# Designing a minibinder against the ribosomal protein uL18

The target is the large ribosomal subunit protein uL18 from Actinomycetes, possibly a single domain of it. The binder is an 89-residue helical minibinder. Structures and outcomes here are all computed, taken from a model's own scoring of the interface, and none has been measured at the bench.

Target sequence: MVGTPQRPRLVVTRSQRHVFVQIVDDSKGITLASASTMEKDLRAASETKSDKARSVGALVAERAKAAGIDAVVFDRGGNKYHGRVAAVADGAREAGLTL

Starting binder: SEEEEEMLEDALTFAYMLRKIGYYSPDAIDSIRDQLKNFLEMMGEEVGFPEEDVRALRRLADRARDVRELRRVAIEAYRRLRRWRAARQ

Predicted structure:
């Protein structure tokens, strides 16, 4: 799976308790934005893991839009498309990213 | 403990999601530094990892100039947590 400058790759990585998301322009080898459940505001929240993952999706989408990106290619990072991974995609979509 | 094992996994996952080769925008580097610093605080708060180690690792994260250096701090956090856990068994 390869992102382009116009549709960078949104990459999801997860551990048992956390999810990490990066926006990558593969053509330049540059990571343009990042967010995770380790963010101060997200770690303090009483939300479920899935709700936090949705918030991470929204946060990285806001950061991507600030960098001029409005569409991405979703990369599950080897994870199945459900649970927290799907929540990230939902949050990004809700925050206005096309994916 | 189970929390310690999960935290070891978290540290490795954080380190390995970071690219060894490539560039990161200044905003992406800042976000990653903040995420790592918050994780280091969680180590102290959640499993009682020594405060002096937390402070030392957070200072290294603050000095890091690029993601390669931040990744190195995450790996060092993993190694220190692993050693600290082993010493208590």
């Amino acid at each position: 799976m390869v992102g382009t400058p116009q549709r960078p790759r949104l990459v999801v990585t997860r551990s048992q308790r956390h999810v990490f998301v990066q926006i990558v322009d593969d053509s330049k080898g540059i990571t343009l934005a990042s967010a995770s459940t380790m963010e101060k505001d997200l770690r303090a929240a009483s939300e479920t893991k899935s709700d936090k993952a949705r918030s991470v999706g929204a946060l990285v989408a806001e950061r991507a839009k600030a960098a001029g990106i409005d569409a991405v290619v979703f990369d599950r990072g080897g994870n199945k498309y459900h649970g927290r991974v799907a929540a990230v995609a939902d949050g990004a979509r809700e925050a206005g990213l096309t994916l | 403990s189970e929390e310690e094992e999960e935290m070891l996994e978290d540290a490795l996952t954080f380190a390995y999601m970071l690219r060894k080769i490539g560039y990161y925008s200044p905003d992406a580097i800042d976000s990653i530094r903040d995420q790592l610093k918050n994780f280091l605080e969680m180590m102290g708060e959640e499993v009682g990892f020594p405060e002096e180690d937390v402070r030392a690792l957070r200072r290294l994260a603050d000095r890091a100039r690029d993601v390669r250096e931040l990744r190195r701090v995450a790996i060092e956090a993993y190694r220190r947590l692993r050693r600290w856990r082993a010493a208590r068994q």

## The site and the starting interface

The site on the target combines a run of β-strand, I30 to S36, with neighboring strand residues such as T13, F20, Q22 and V24. Around them lie loops rich in basic residues: R17, H18, K40 and R43. R63 sits nearby on a helix. The surface therefore offers exposed strand backbone, a few greasy patches and a good deal of positive charge.

The starting binder meets it with two helices and the loop between them. On helix 1, E6 pairs with target R17, while T13, F14 and M17 cover the area around target F20. In the loop, Y23 and S25 pair backbone to backbone with target T31. On helix 2, Q35 and N38 hydrogen-bond along the target's S34 to E39 stretch, and E41 and E45 form salt bridges with target R43.

Each design below is compared with the parent, meaning the best design so far.

## Helix 1: positions 19 and 9

The first edit is R19V, near the end of helix 1. R19 has no steady contact with the target. The design scores below the parent, so R19 stays. V19 makes no steady contact either. Some contacts shift elsewhere, including the loss of the backbone pairing between Y23 and target T31, but nothing at position 19 itself explains the result.

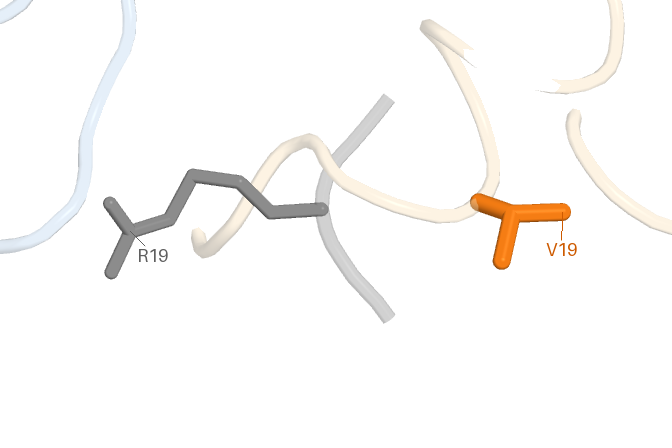
R19V, with the old side chain in gray and the new one in orange; no target residue, which would be blue, is close enough to be drawn. Here and below, any dashes link polar atoms that lie close in one sampled model; only those that persist from model to model count as bonds in the text.

The next edit is E9D, toward the start of helix 1. E9 lies against target S15 and Q16, and its side chain hydrogen-bonds to the backbone of Q16. The edit is predicted to strengthen binding, and E9D joins the parent. D9 keeps the hydrogen bond to Q16 but no longer rests on S15. Next to it, D10 gains a hydrogen bond to the backbone of target R17, while E41 loses its salt bridge with target R43. Aspartate has the same charge on a shorter side chain, which may simply fit better here.

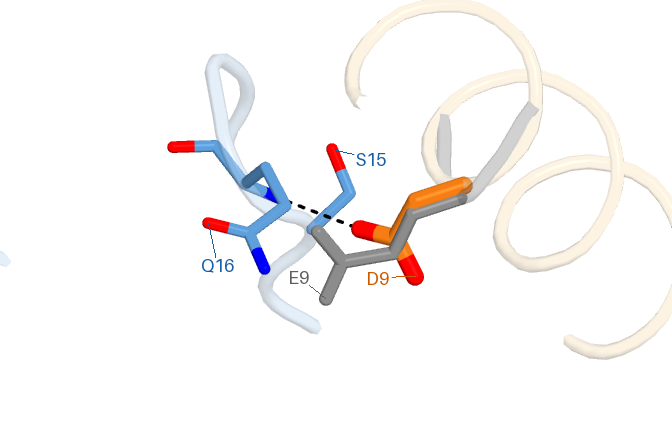
E9D, with target residues S15 and Q16.

## Helix 1, the loop and helix 2 together

This design combines T13V + G22P + Y23H + S31D. T13 packs against target S15 and F20. G22 only grazes target G29. Y23 covers target I30 and pairs through its backbone with T31. S31, on helix 2, rests on target S34. Together the edits are predicted to boost binding, and all four are carried forward. V13, P22 and H23 keep the contacts of the residues they replace. The clear change is at D31, which now reaches target R63 and forms a salt bridge with it. Opposite charges make that a plausible source of the gain, but the edits came as a group and none can be credited alone.

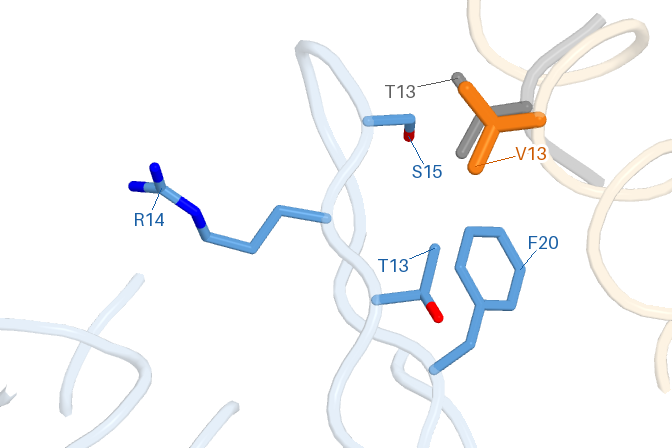
T13V, one of the four edits, with target residues T13, R14, S15 and F20.

## The middle of helix 2 and the loop: positions 38 and 25

N38I changes a residue in the middle of helix 2. The N38 side chain hydrogen-bonds to the backbone of target M38 and packs against target K40. The design scores far below the parent, and N38 is kept. I38 still packs on target M38, but a hydrocarbon side chain cannot hydrogen-bond, and that loss probably outweighs the added greasy contact.

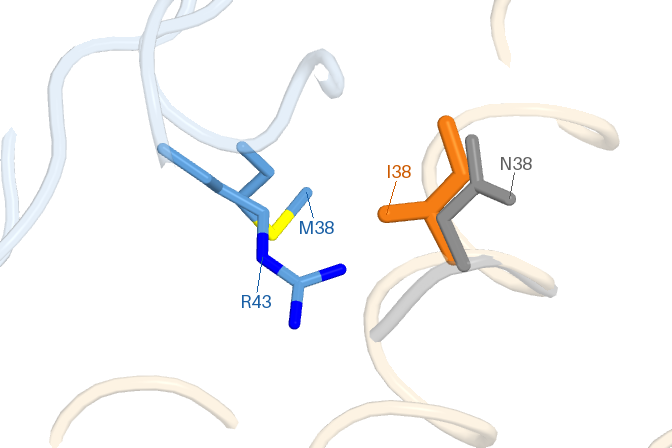
N38I, with target residues M38 and R43.

S25Y is an edit in the loop. S25 pairs through its backbone with target T31, and its side chain hydrogen-bonds to the backbone of target L32. Binding is predicted to weaken sharply, so the serine remains. Y25 keeps the backbone pairing and packs on L32, but the side-chain hydrogen bond is gone, as is one between Q35 and target S34. A large ring may be hard to accommodate where a small side chain sat.

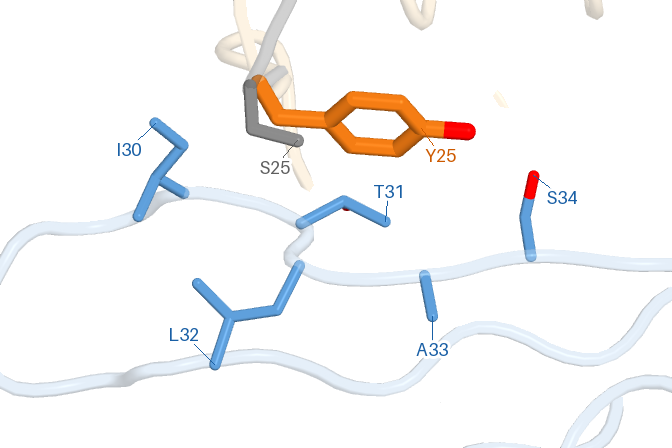
S25Y, with target residues I30, T31, L32, A33 and S34.

## Helix 1 again: position 13

V13I enlarges the side chain facing target S15 and F20, which V13 already packs against. The score is about level with the parent, and V13 stays. I13 touches the same two residues. Nearby, D9 loses its contacts with target Q16, while D10 and M17 pick up new packing. Valine and isoleucine are close chemical relatives, which fits so small an effect.

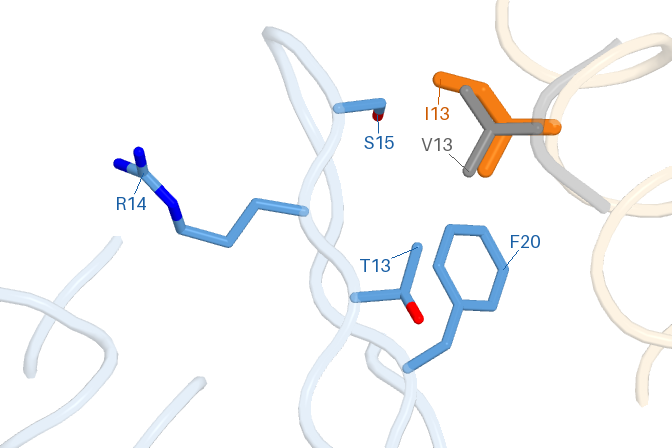
V13I, with target residues T13, R14, S15 and F20.

## Helix 2 along the strand: position 35 and its neighbors

The next design carries A28L + Q35N + M42R + E45Q, all on helix 2. A28 sits lightly against target T31 to S34. Q35 hydrogen-bonds to target S34, S36 and E39. M42 packs on target H18 and R43, and E45 forms a salt bridge with R43. The group is predicted to diminish binding severely, and the parent is unchanged. The model finds no dependable placement for this variant, so its contacts cannot be read. Near target R43, the edits add one positive charge and remove one negative, which is likely unhelpful, though the harm cannot be assigned to any one edit.

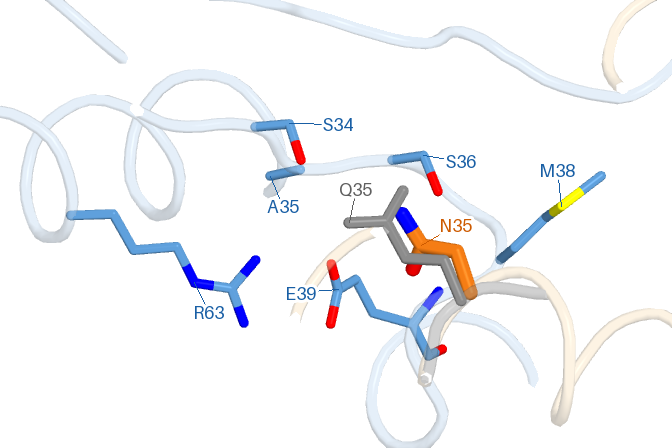
Q35N, one of the four edits, laid onto the earlier design's pose, with target residues S34, A35, S36, M38, E39 and R63.

Q35K tests position 35 alone. The glutamine it replaces has the hydrogen bonds just described and also packs on target A35 and E39. The design scores far below the parent, and Q35 stays. Again no reliable pose emerges. Lysine's positive charge might be expected to suit target E39, but it evidently does not replace what the neutral amide offers.

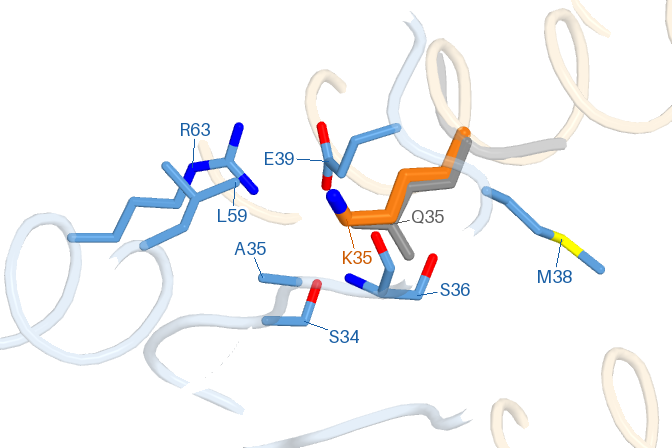
Q35K, laid onto the earlier design's pose, with target residues S34, A35, S36, M38, E39, L59 and R63.

Q35R puts the other long, positively charged side chain at the same place, against the same parent contacts. Here too binding is predicted to weaken greatly, and Q35 is retained. The variant's pose is too uncertain to interpret, but the outcome matches that of lysine: positive charge appears to be a poor substitute for the amide.

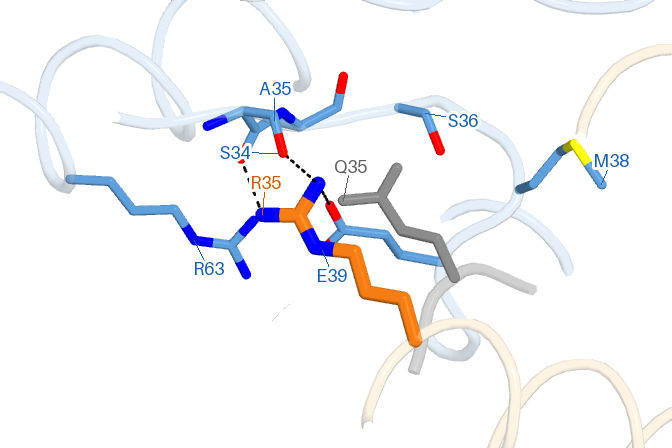
Q35R, with target residues S34, A35, S36, M38, E39 and R63.

## The loop: position 21

I21Q replaces a greasy loop residue that packs on target V24 and I30. The design scores above the parent, and Q21 is carried forward. Q21 packs on target Q22 and V24 instead. M42 gains contact with target M38, while H23 no longer covers I30 and the S25 side chain gives up its hydrogen bond to L32. That last bond is evidently not essential. A polar side chain beside target Q22 is a reasonable explanation for the gain.

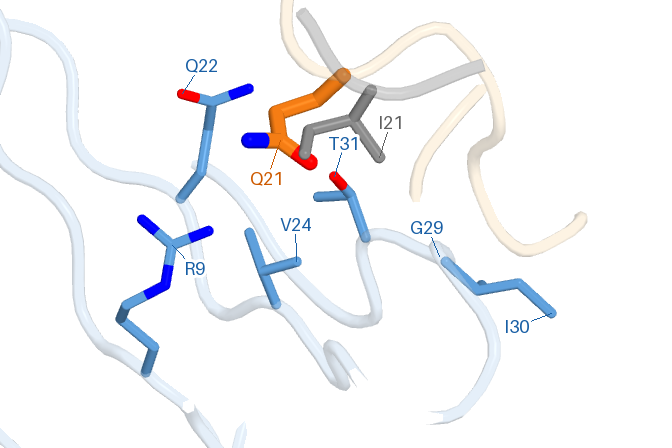
I21Q, with target residues R9, Q22, V24, G29, I30 and T31.

## Helix 2: position 31 and the groups around it

D31Y replaces the aspartate that forms a salt bridge with target R63. The edit is predicted to weaken binding by a wide margin, and D31 stays. Y31 is far from idle: it packs on target S34, A35 and E39 and hydrogen-bonds with S36 and E39. The salt bridge is lost, however, and so is the backbone pairing between S25 and target T31. Losing the opposite charge facing R63 probably matters more than the new contacts.

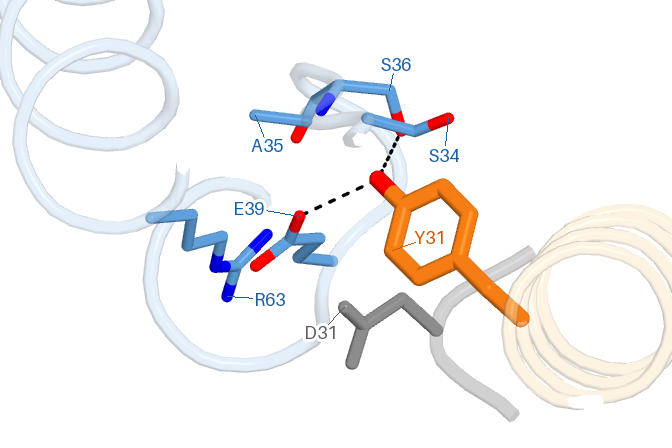
D31Y, with target residues S34, A35, S36, E39 and R63.

The next design spans both helices with D9A + A28I + N38D + E45H. In the parent, D9 and N38 hydrogen-bond to the backbones of target Q16 and M38, A28 sits lightly on the strand, and E45 pairs with target R43. The group scores far below the parent, and none of it is kept. There is no trustworthy pose. Alanine at 9 cannot make the side-chain hydrogen bond that aspartate did, which may contribute, but the edits cannot be separated.

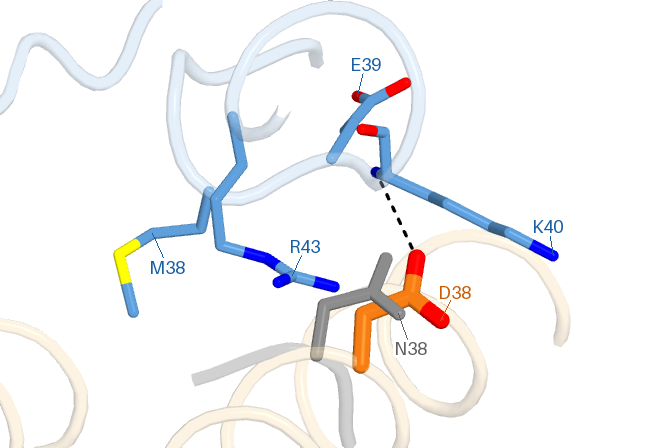
N38D, one of the four edits, with target residues M38, E39, K40 and R43.

I32V trims a side chain that only brushes target S34. The result is about equal to the parent, and I32 stays. V32 brushes S34 in the same way, although E6 loses its salt bridge with target R17. A small change between similar greasy residues at a light contact would be expected to matter little.

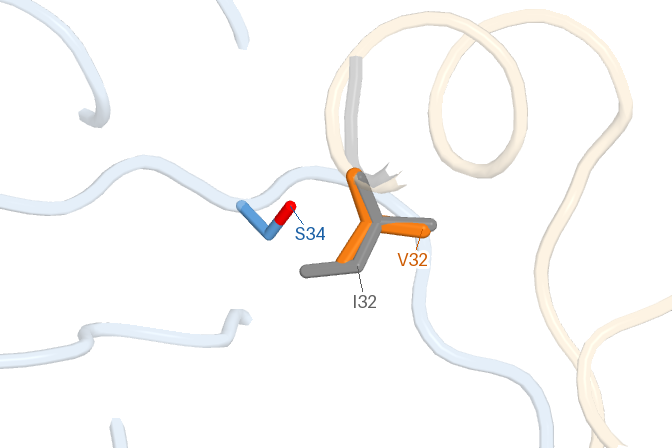
I32V, with target residue S34.

## Combined edits across the helices and loop

This design joins D9Y + S25W + D31E + E45L. The parent residues supply the hydrogen bond to target Q16, the backbone pairing with T31, and the salt bridges with R63 and R43. Together the edits are predicted to diminish binding, and the parent stands. W25 keeps the backbone pairing and packs on target I30 and L32, and E31 keeps the salt bridge with R63. Y9 and L45, by contrast, make no steady contact. Losing two acids that face a polar, basic surface is a likely factor, though not an isolated one.

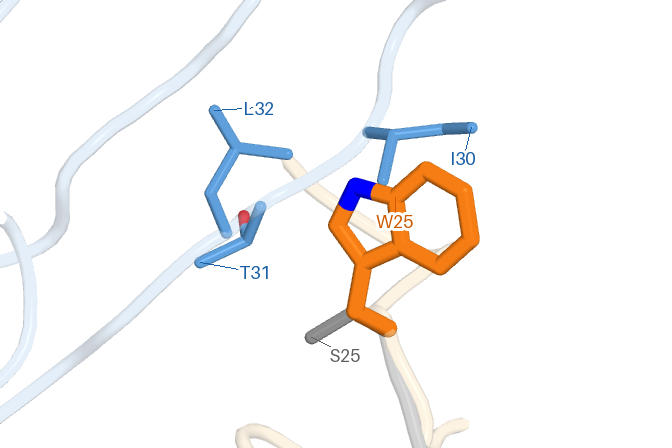
S25W, one of the four edits, with target residues I30, T31 and L32.

Another group is E3D + Q21F + S25D + Q35F. E3 barely reaches target R17, Q21 packs on target Q22 and V24, S25 pairs with T31, and Q35 has its hydrogen bonds to S34, S36 and E39. The design scores below the parent, and the edits are dropped. F21 adds contact with target V11, and F35 packs broadly from S34 to E39, but phenylalanine cannot replace the glutamine's hydrogen bonds. D31 also loses its salt bridge with R63. Which edit costs most is unknown.

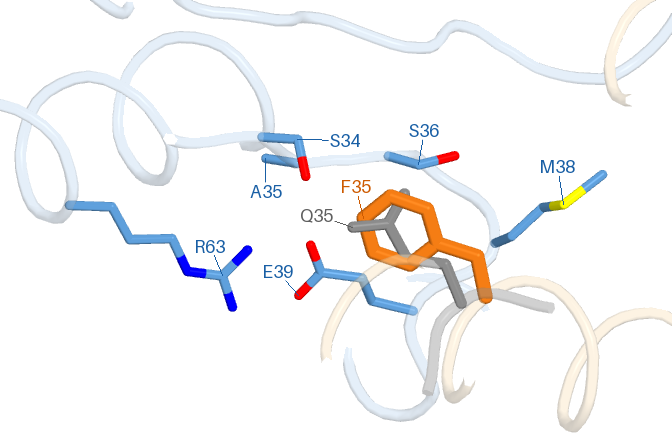
Q35F, one of the four edits, with target residues S34, A35, S36, M38, E39 and R63.

The last design brings Q21H + A28M + F39Y + E45N. Here the parent has Q21 against target Q22 and V24, A28 lightly on the strand, F39 on target M38, and E45 paired with R43. Binding is predicted to fall heavily, and the parent is kept. No pose is clear enough to show why. Asparagine at 45 removes a negative charge facing R43, one possible cause among four.

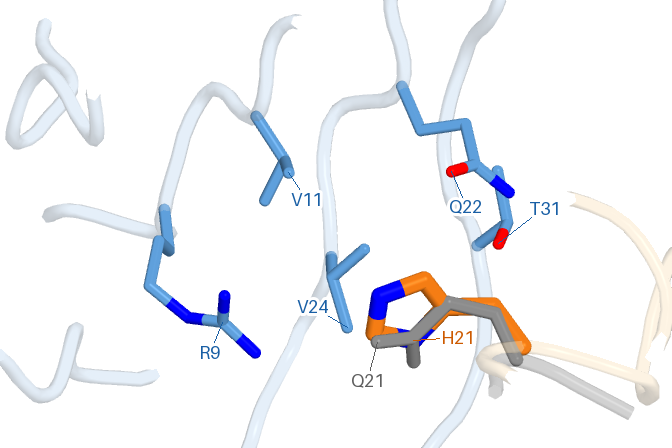
Q21H, one of the four edits, with target residues R9, V11, Q22, V24 and T31.

## The best design

The best design is the starting binder with E9D + T13V + I21Q + G22P + Y23H + S31D, and it scores far above the start.

Final binder: SEEEEEMLDDALVFAYMLRKQPHYSPDAIDDIRDQLKNFLEMMGEEVGFPEEDVRALRRLADRARDVRELRRVAIEAYRRLRRWRAARQ

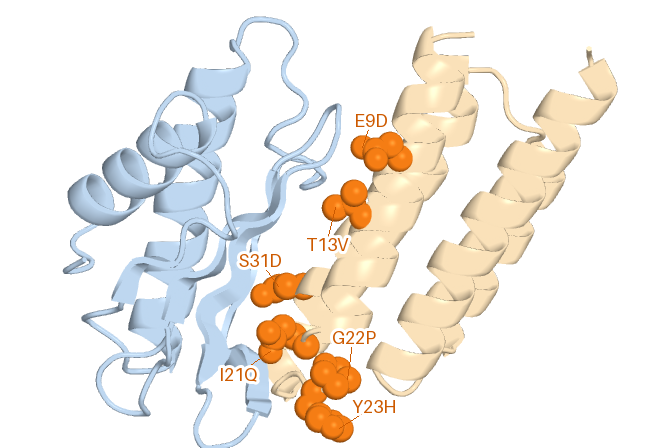
The whole final complex, with the target in pale blue, the binder in pale orange and the side chains that differ from the start as orange spheres.

## What this target wants from a binder

The predictions favor acids facing the target's basic residues: E6 and E46 toward R17, D31 toward R63, and E45 toward R43. D31 has the clearest support, since tyrosine there is costly even with many new contacts. Every replacement of E45 came within a losing group, so its own weight is uncertain. At position 9, aspartate is favored over glutamate.

Along the strand and the loop after it, they favor neutral, hydrogen-bonding side chains. Q35 is the firmest case: lysine and arginine each fail alone, and asparagine and phenylalanine fail in company. N38 should also stay polar, as isoleucine costs a great deal. In the loop, glutamine at 21 is favored over isoleucine, and S25 is best left small, with its backbone paired to target T31.

Greasy side chains belong around target F20 and M38, where V13, F14, M17 and F39 pack. Valine and isoleucine are nearly interchangeable at 13, and also at 32. A28 is safest left small, although larger residues there were tried only in groups.

What to avoid is trading a hydrogen bond or a charge pair for bulk or grease. Several designs gain packing that way and are still predicted to bind less well.